The target is a DUF4258 domain-containing protein from Thiothrix.

Target sequence: MISKRFNKPVVLTYHAAEQMAERQIDEETLADLIESGDVKYKDEQHLWIYKSYPVRQDNMICAAAIERNNLIIKTVMINWELSDEH

Starting binder sequence: ELADTVKVEFDKEDKLFLVSINGELFIVLDVEYLSEELGERGKGVKSSQGVLSLSREKTDEYTLYIFELPKGYRAYVYKYKDSYELVVEKVQ

Predicted complex (target, then binder):
């Protein structure tokens, strides 16, 4: 998969791929999240990408990612809550 | 030894092994999730990256994790007390 938004190939860690299977997140949903989700940067290379999927009962999905020559998906979380603005 | 050009890089900050084959990133292994519990979870697990099985062997010196990978590759991750070592080979 190649992200148009980040203009980079997307690669999942072994752990992230395992979490997608366990949490029943298919590649179409992950692609939609990456291309259209909200982004919060932790630093220059580390970011969270998150989006609500109301059809699903697990609230908000978030990918923790590392942006390098590839967009590396380190982990995928469900029922994720954005830290408040404090 | 290997017909393809295999490159292994270790990202110390994020504790990732990045394995490239012929200049293309092939698989990323997150060593923070290597544990005895991961060995059980890896039995018969299939993922989008094509990791087909995980087995491990523990000695007084290290824990060895073996990943069966697509295209006939196998990754050996040696976890020592304070360090990691990765060996990738083509078994086919």
């Amino acid at each position: 998969m190649i992200s148009k938004r980040f203009n980079k190939p997307v690669v999942l860690t072994y752990h992230a791929a395992e979490q997608m299977a366990e949490r029943q997140i298919d590649e179409e949903t992950l692609a939609d999240l990456i291309e259209s989700g909200d982004v919060k940067y932790k630093d220059e290379q580390h970011l969270w990408i998150y989006k609500s999927y109301p059809v699903r009962q697990d609230n908000m999905i978030c990918a923790a990612a590392i942006e390098r020559n590839n967009l590396i998906i380190k982990t995928v979380m469900i029922n994720w809550e954005l830290s408040d603005e404090h | 030894e290997l017909a393809d050009t295999v490159k292994v890089e270790f990202d110390k900050e994020d504790k990732l092994f990045l394995v490239s084959i012929n200049g293309e990133l092939f698989i990323v292994l997150d060593v923070e999730y290597l544990s005895e519990e991961l060995g059980e979870r890896g039995k018969g697990v299939k993922s989008s990256q094509g990791v087909l099985s995980l087995s491990r062997e523990k000695t007084d010196e290290y824990t060895l994790y073996i990943f069966e990978l697509p295209k006939g590759y196998r990754a050996y991750v040696y976890k020592y007390k304070d360090s990691y070592e990765l060996v990738v080979e083509k078994v086919q």

All structures here are computed, and the effects on binding are predictions that no experiment has tested.

Does V45N/V51Y strengthen how the binder holds onto the target?

Result: No, predicted binding stays roughly where it was. Binder loop residue 45 trades packing against target Glu18 for packing and a hydrogen bond with target Tyr14, which the new Tyr51 also engages. The gains may only offset the loss, and the starting design remains the running best.

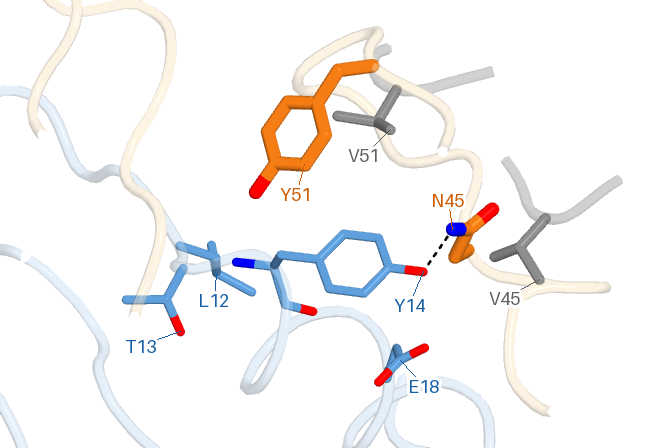
V45N/V51Y near target Leu12, Thr13, Tyr14 and Glu18, with the old binder overlaid on the new pose (old side chains gray, new orange, target blue). These views use one predicted model apiece and draw its polar contacts as dashes; only those that persist from model to model count as bonds in the text.

Briefly: Q49D/S53F and binding?

Result: The pair improves predicted binding and is carried forward. Binder strand residue Ser53 has no lasting contact, whereas Phe53 lies against target Tyr14 and makes a backbone hydrogen bond to it. Binder residue 49 only grazes the target either way, so the new ring is the likelier cause, though it is not tested alone.

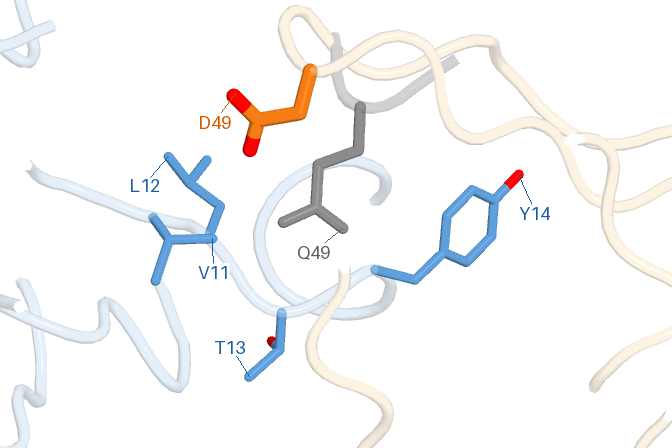
Q49D beside target Val11, Leu12, Thr13 and Tyr14.

Does V51S/L52K undermine what the running best already does well?

Result: Yes, it is predicted to weaken binding. Both new residues hydrogen-bond to target Tyr14, but binder Val51's packing on that residue disappears, as does binder Ser48's hold on target Glu27. Polar contacts seem a poor substitute for nonpolar cover here.

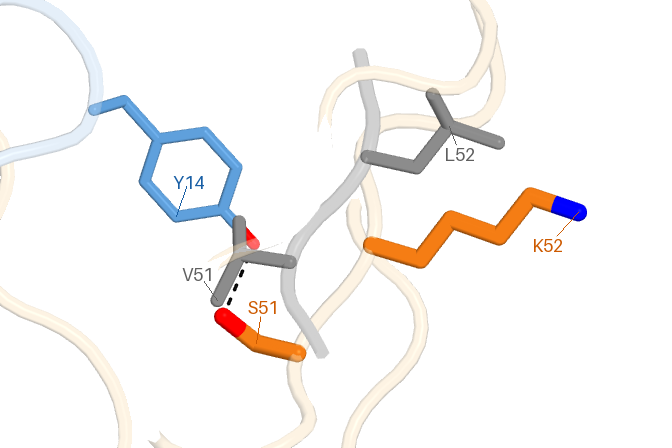
V51S/L52K around target Tyr14.

How does V28Y/V45I rate as a modification?

Result: Most likely neutral for predicted binding, so the running best stands. On the binder's third strand, Tyr28 keeps the backbone pairing with target Tyr14 and reaches target Asn70 and Ile72. However, binder Leu25 leaves target Val11 and Asn70, while Ile45 merely repeats valine's contacts.

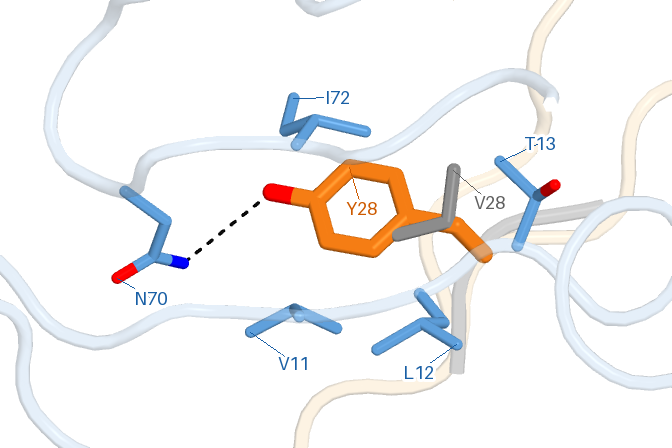
V28Y among target Val11, Thr13, Asn70 and Ile72.

Does Y33L/F67L strengthen the binder's hold?

Result: No, predicted binding is far weaker, and the binder cannot be placed reliably. In the running best, loop residue Tyr33 rests on target His15 and strand residue Phe67 on target Tyr14. Leucine is hydrophobic but lacks the flat face these target rings may need.

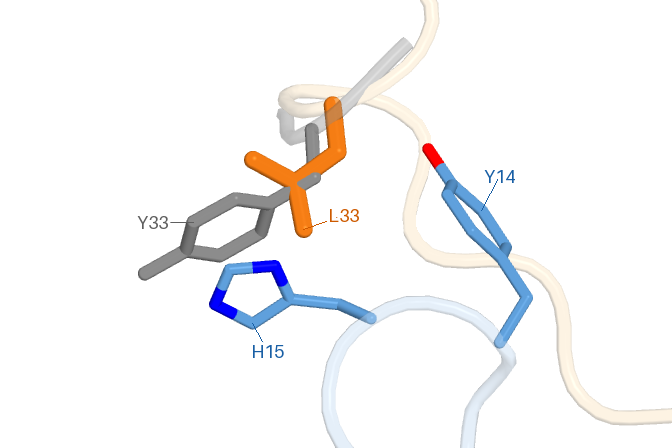
Y33L near target Tyr14 and His15.

Briefly: S48N/F53I and binding?

Result: The pair greatly impairs predicted binding. Binder residue 48 lets go of target Glu27, and residue 53 of target Tyr14. Even binder Val28's backbone pairing with Tyr14 disappears, suggesting a disturbance well beyond the two side chains.

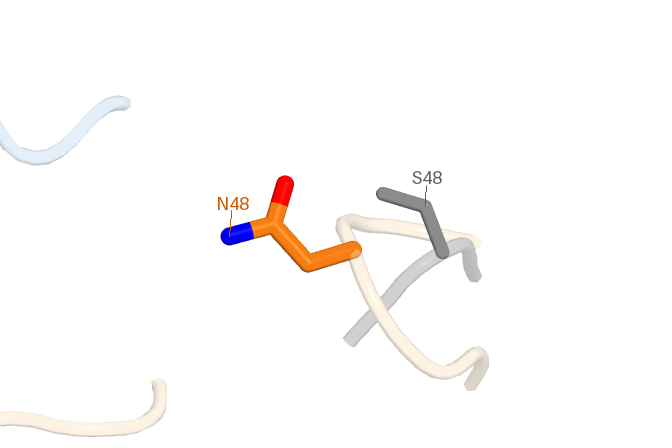
S48N, with the old binder overlaid on the new pose and no target residue near enough to draw.

Does L29Q/L38Q undermine the running best?

Result: Yes, modelled binding is weaker. Both binder leucines only brush the target. Gln29 adds hydrogen bonds to the backbone of target Tyr14 and His15, but binder Val28 loses its packing and binder Asp14 its salt bridge to target Arg68. The leucines may help shape the binding surface from within.

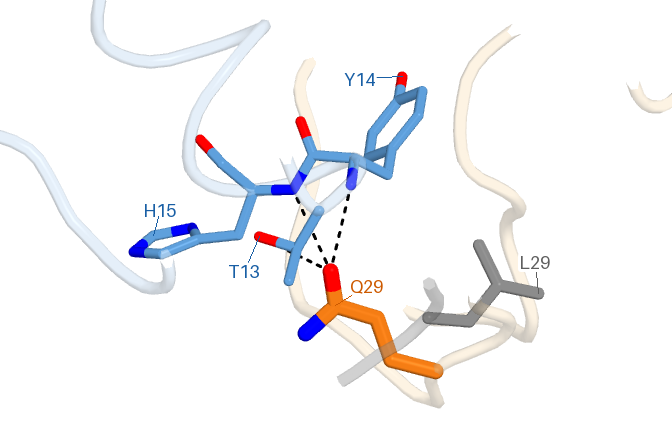
L29Q beside target Thr13, Tyr14 and His15.

How would you rate E13N/L18F?

Result: Most likely harmful to predicted binding. Phe18, on the binder's second strand, settles against target Ile72, while Asn13 gives up a faint contact with target His46. Binder Leu25 loses packing on target Asn70, and binder Ser48 on target Glu27, perhaps because the larger ring shifts the fit.

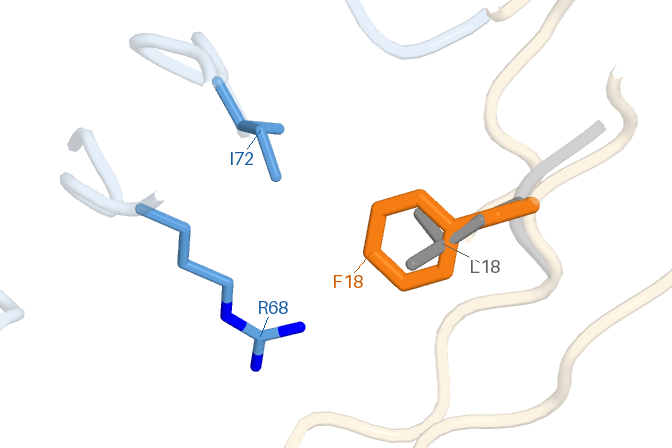
L18F near target Arg68 and Ile72.

Does V28A/S48F tighten the binder's grip?

Result: No, predicted binding is about the same, and neither mutation is kept. Binder Ala28 no longer reaches target Val11 but retains its backbone pairing. Binder Phe48 cannot hydrogen-bond to target Glu27 as serine does, yet added packing on target Leu12 may compensate.

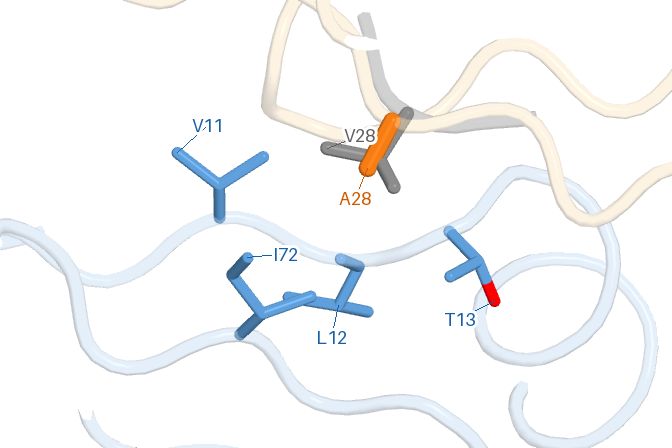
V28A near target Val11, Leu12, Thr13 and Ile72.

Briefly: D14T/F53Y and binding?

Result: The pair severely impairs predicted binding, leaving no trustworthy arrangement of the complex. Binder loop residue Asp14 normally pairs with target Arg68, hydrogen-bonds to target His46 and touches target Ile66. Threonine removes its charge, while Tyr53 adds a hydroxyl to a ring that meets target Tyr14. Either could be responsible.

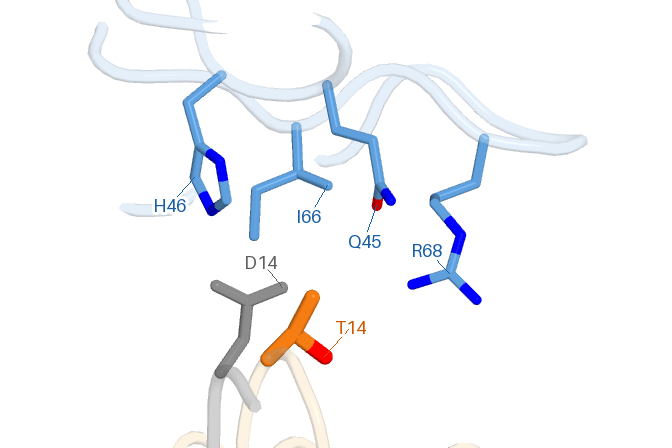
D14T among target Gln45, His46, Ile66 and Arg68.

Does E1Q/I27F undermine what the running best does well?

Result: No, it builds on it with a large predicted gain and becomes the running best. Binder residue 1 stays out of steady contact, and Phe27, on the third strand, only skims target Tyr14, where isoleucine has no lasting contact. The contacts do not explain a gain this large.

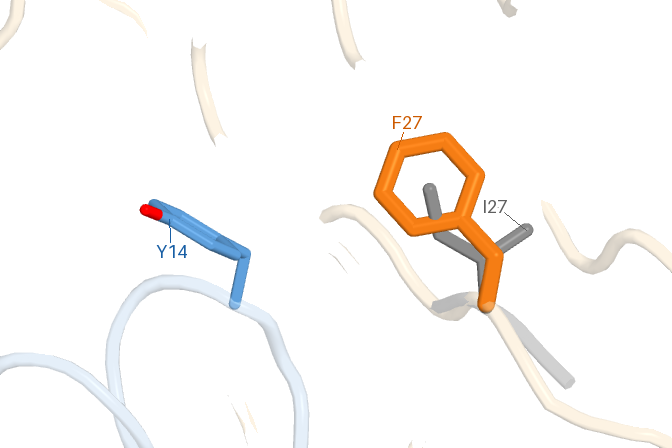
I27F near target Tyr14.

How does F26L/V28T rate as a modification?

Result: Most likely harmful, by prediction. On the binder's third strand, Leu26 and Thr28 both lose touch with target Val11, although threonine hydrogen-bonds to the backbone of target Leu12 and Thr13. Binder Val45 and Phe53 also lose their hydrogen bonds to target Tyr14, which may outweigh the new ones.

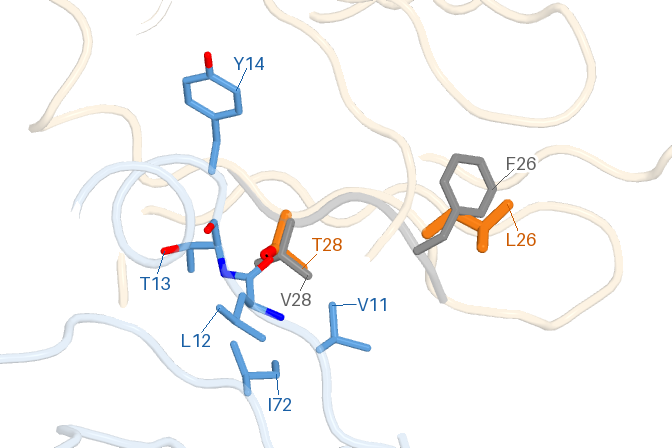
F26L/V28T beside target Val11, Leu12, Thr13, Tyr14 and Ile72.

Does S48P/D49Q strengthen how the binder holds on?

Result: Yes, predicted binding is stronger, and both mutations are carried forward. Binder Pro48 gives up serine's hydrogen bond but rests against target Leu12 and Glu27. Gln49, the starting residue restored, reaches farther than aspartate, bonding to the backbone of target Val10 and Leu12 and touching Val11. Proline may stiffen the loop in a shape that suits this reach.

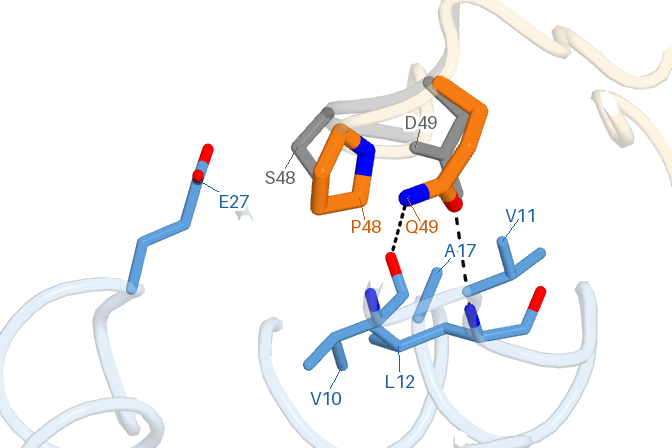
S48P/D49Q near target Val10, Val11, Leu12 and Glu27.

Briefly: D11E/E13Q and binding?

Result: Predicted binding is badly impaired, with no dependable placement of the binder. Gln13 removes a negative charge near target Asp43, which ought to ease repulsion. Glu11, however, lengthens the first-strand side chain that forms a salt bridge with target Arg68. That spacing may matter, but the two effects cannot be separated.

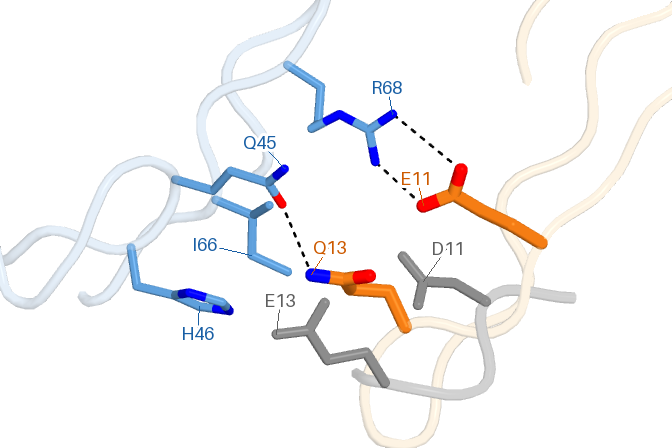
D11E/E13Q near target Gln45, His46, Ile66 and Arg68.

Does D14Y/V28N undermine the running best?

Result: Yes, predicted binding falls sharply, and no reliable complex emerges. A bulky neutral ring replaces the binder's small acid beside target His46 and Arg68, and a polar amide replaces the valine against target Thr13. Both plausibly spoil a chemical match.

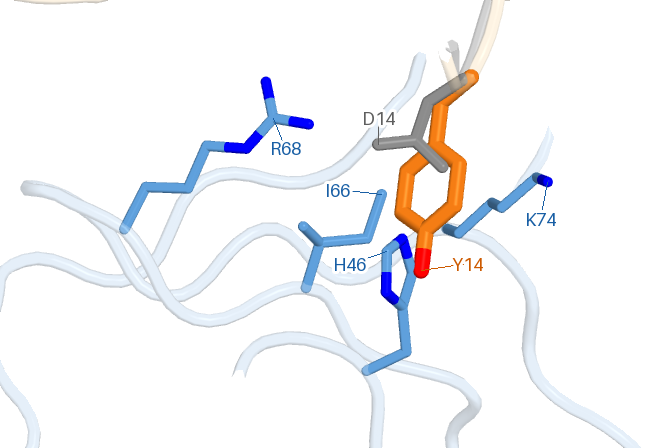
D14Y, overlaid on the earlier design's pose, among target His46, Ile66, Arg68 and Lys74.

How would you rate L38T/V45L?

Result: Most likely neutral for modelled binding, so neither is kept. Binder Thr38 has less contact with target Tyr14 than leucine does, and Leu45 loses valine's contacts with target Tyr14 and Ala17. New backbone hydrogen bonds from binder loop residues Glu40 and Arg41 to target Glu18 may make up the difference.

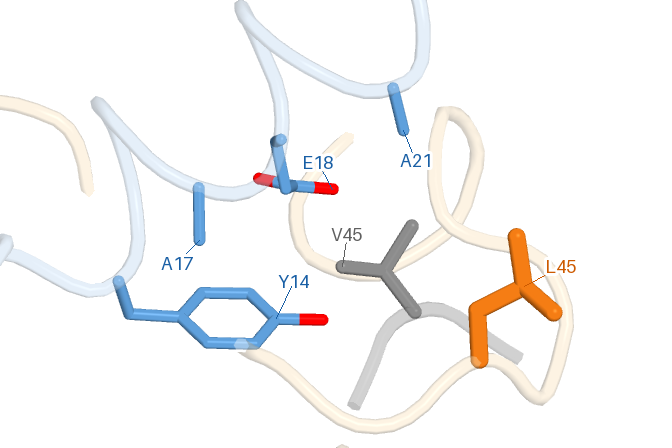
V45L near target Tyr14, Ala17, Glu18 and Ala21.

Does F53Y/F67L strengthen the binder's hold?

Result: No, it is predicted to be much weaker. Both binder phenylalanines press against target Tyr14, whereas Tyr53 only grazes it and Leu67 has no lasting contact. Binder Phe27 now packs there, apparently without replacing what the other two rings supply.

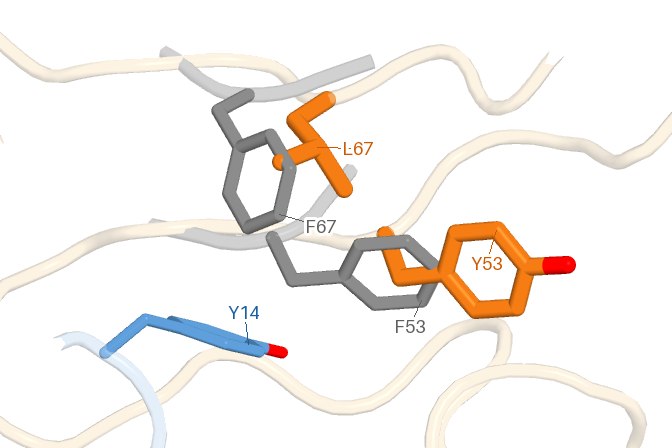
F53Y/F67L around target Tyr14.

Briefly: V45L/Q49I and binding?

Result: The pair greatly impairs predicted binding. Binder Ile49 lacks the amide that can bond to the backbone of target Val10 and Leu12, neighbouring Pro48 slips off target Leu12 and Glu27, and Leu45 only brushes target Tyr14. Since V45L is tolerated alongside L38T, Q49I is the likelier cause.

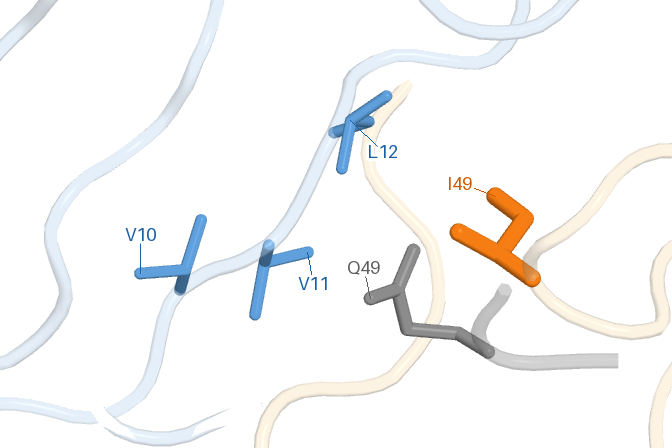
Q49I beside target Val10, Val11 and Leu12.

Does L25Q/V51F undermine what the running best does well?

Result: Yes, the predicted loss is large. Binder strand residue 25 swaps packing on target Asn70 for a hydrogen bond, and Phe51 reaches target Ala17 as well as Tyr14. Meanwhile, binder Leu38, Gly39 and Val45 lose contacts with the target helix, possibly because the larger ring crowds their loop.

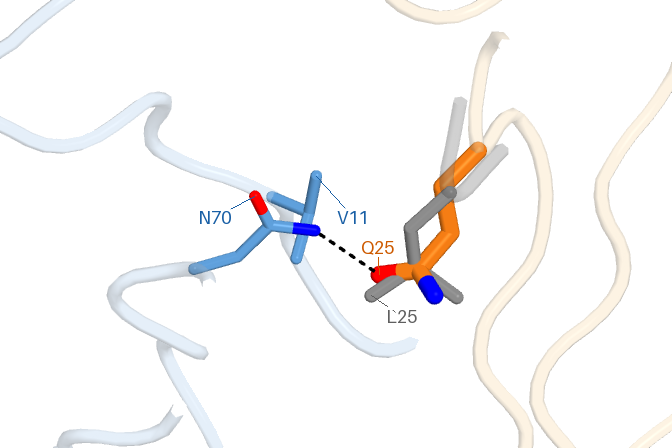
L25Q beside target Val11 and Asn70.

The best design overall carries E1Q/I27F/S48P/S53F and is predicted to bind far better than the start.

Final binder sequence: QLADTVKVEFDKEDKLFLVSINGELFFVLDVEYLSEELGERGKGVKSPQGVLFLSREKTDEYTLYIFELPKGYRAYVYKYKDSYELVVEKVQ

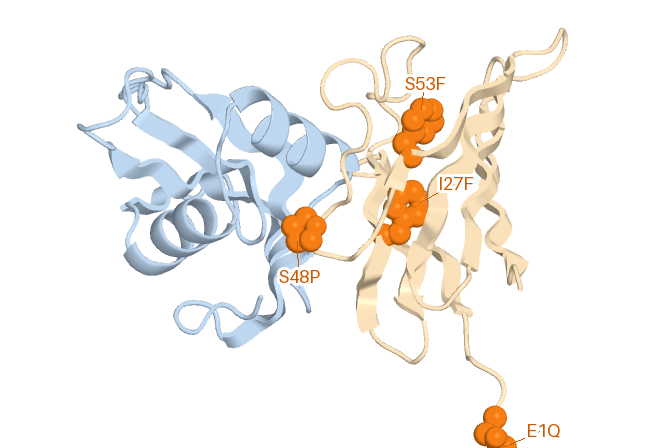
The final complex, with the target pale blue, the binder pale orange and side chains that differ from the start as orange spheres.

The predictions favor a nonpolar nest around target Tyr14, formed by binder Phe53, Phe67, Val51 and Leu38, with Phe27 nearby and Tyr33 against target His15. They also favor backbone pairing between binder residue 28 and target Tyr14. Valine, alanine and tyrosine are all accommodated at 28, while designs with threonine or asparagine fare worse.

Around this centre, the models prefer short acids at binder positions 11 and 14 facing target Arg68, leucine at 25 against target Val11 and Asn70, and Pro48 with Gln49 along the target strand from Val10 to Leu12. Because the mutations come in pairs, these individual preferences are inferences. Taken together, the predictions advise against replacing the binder rings at 53 and 67, altering those two aspartates, or giving up nonpolar packing merely to add hydrogen bonds.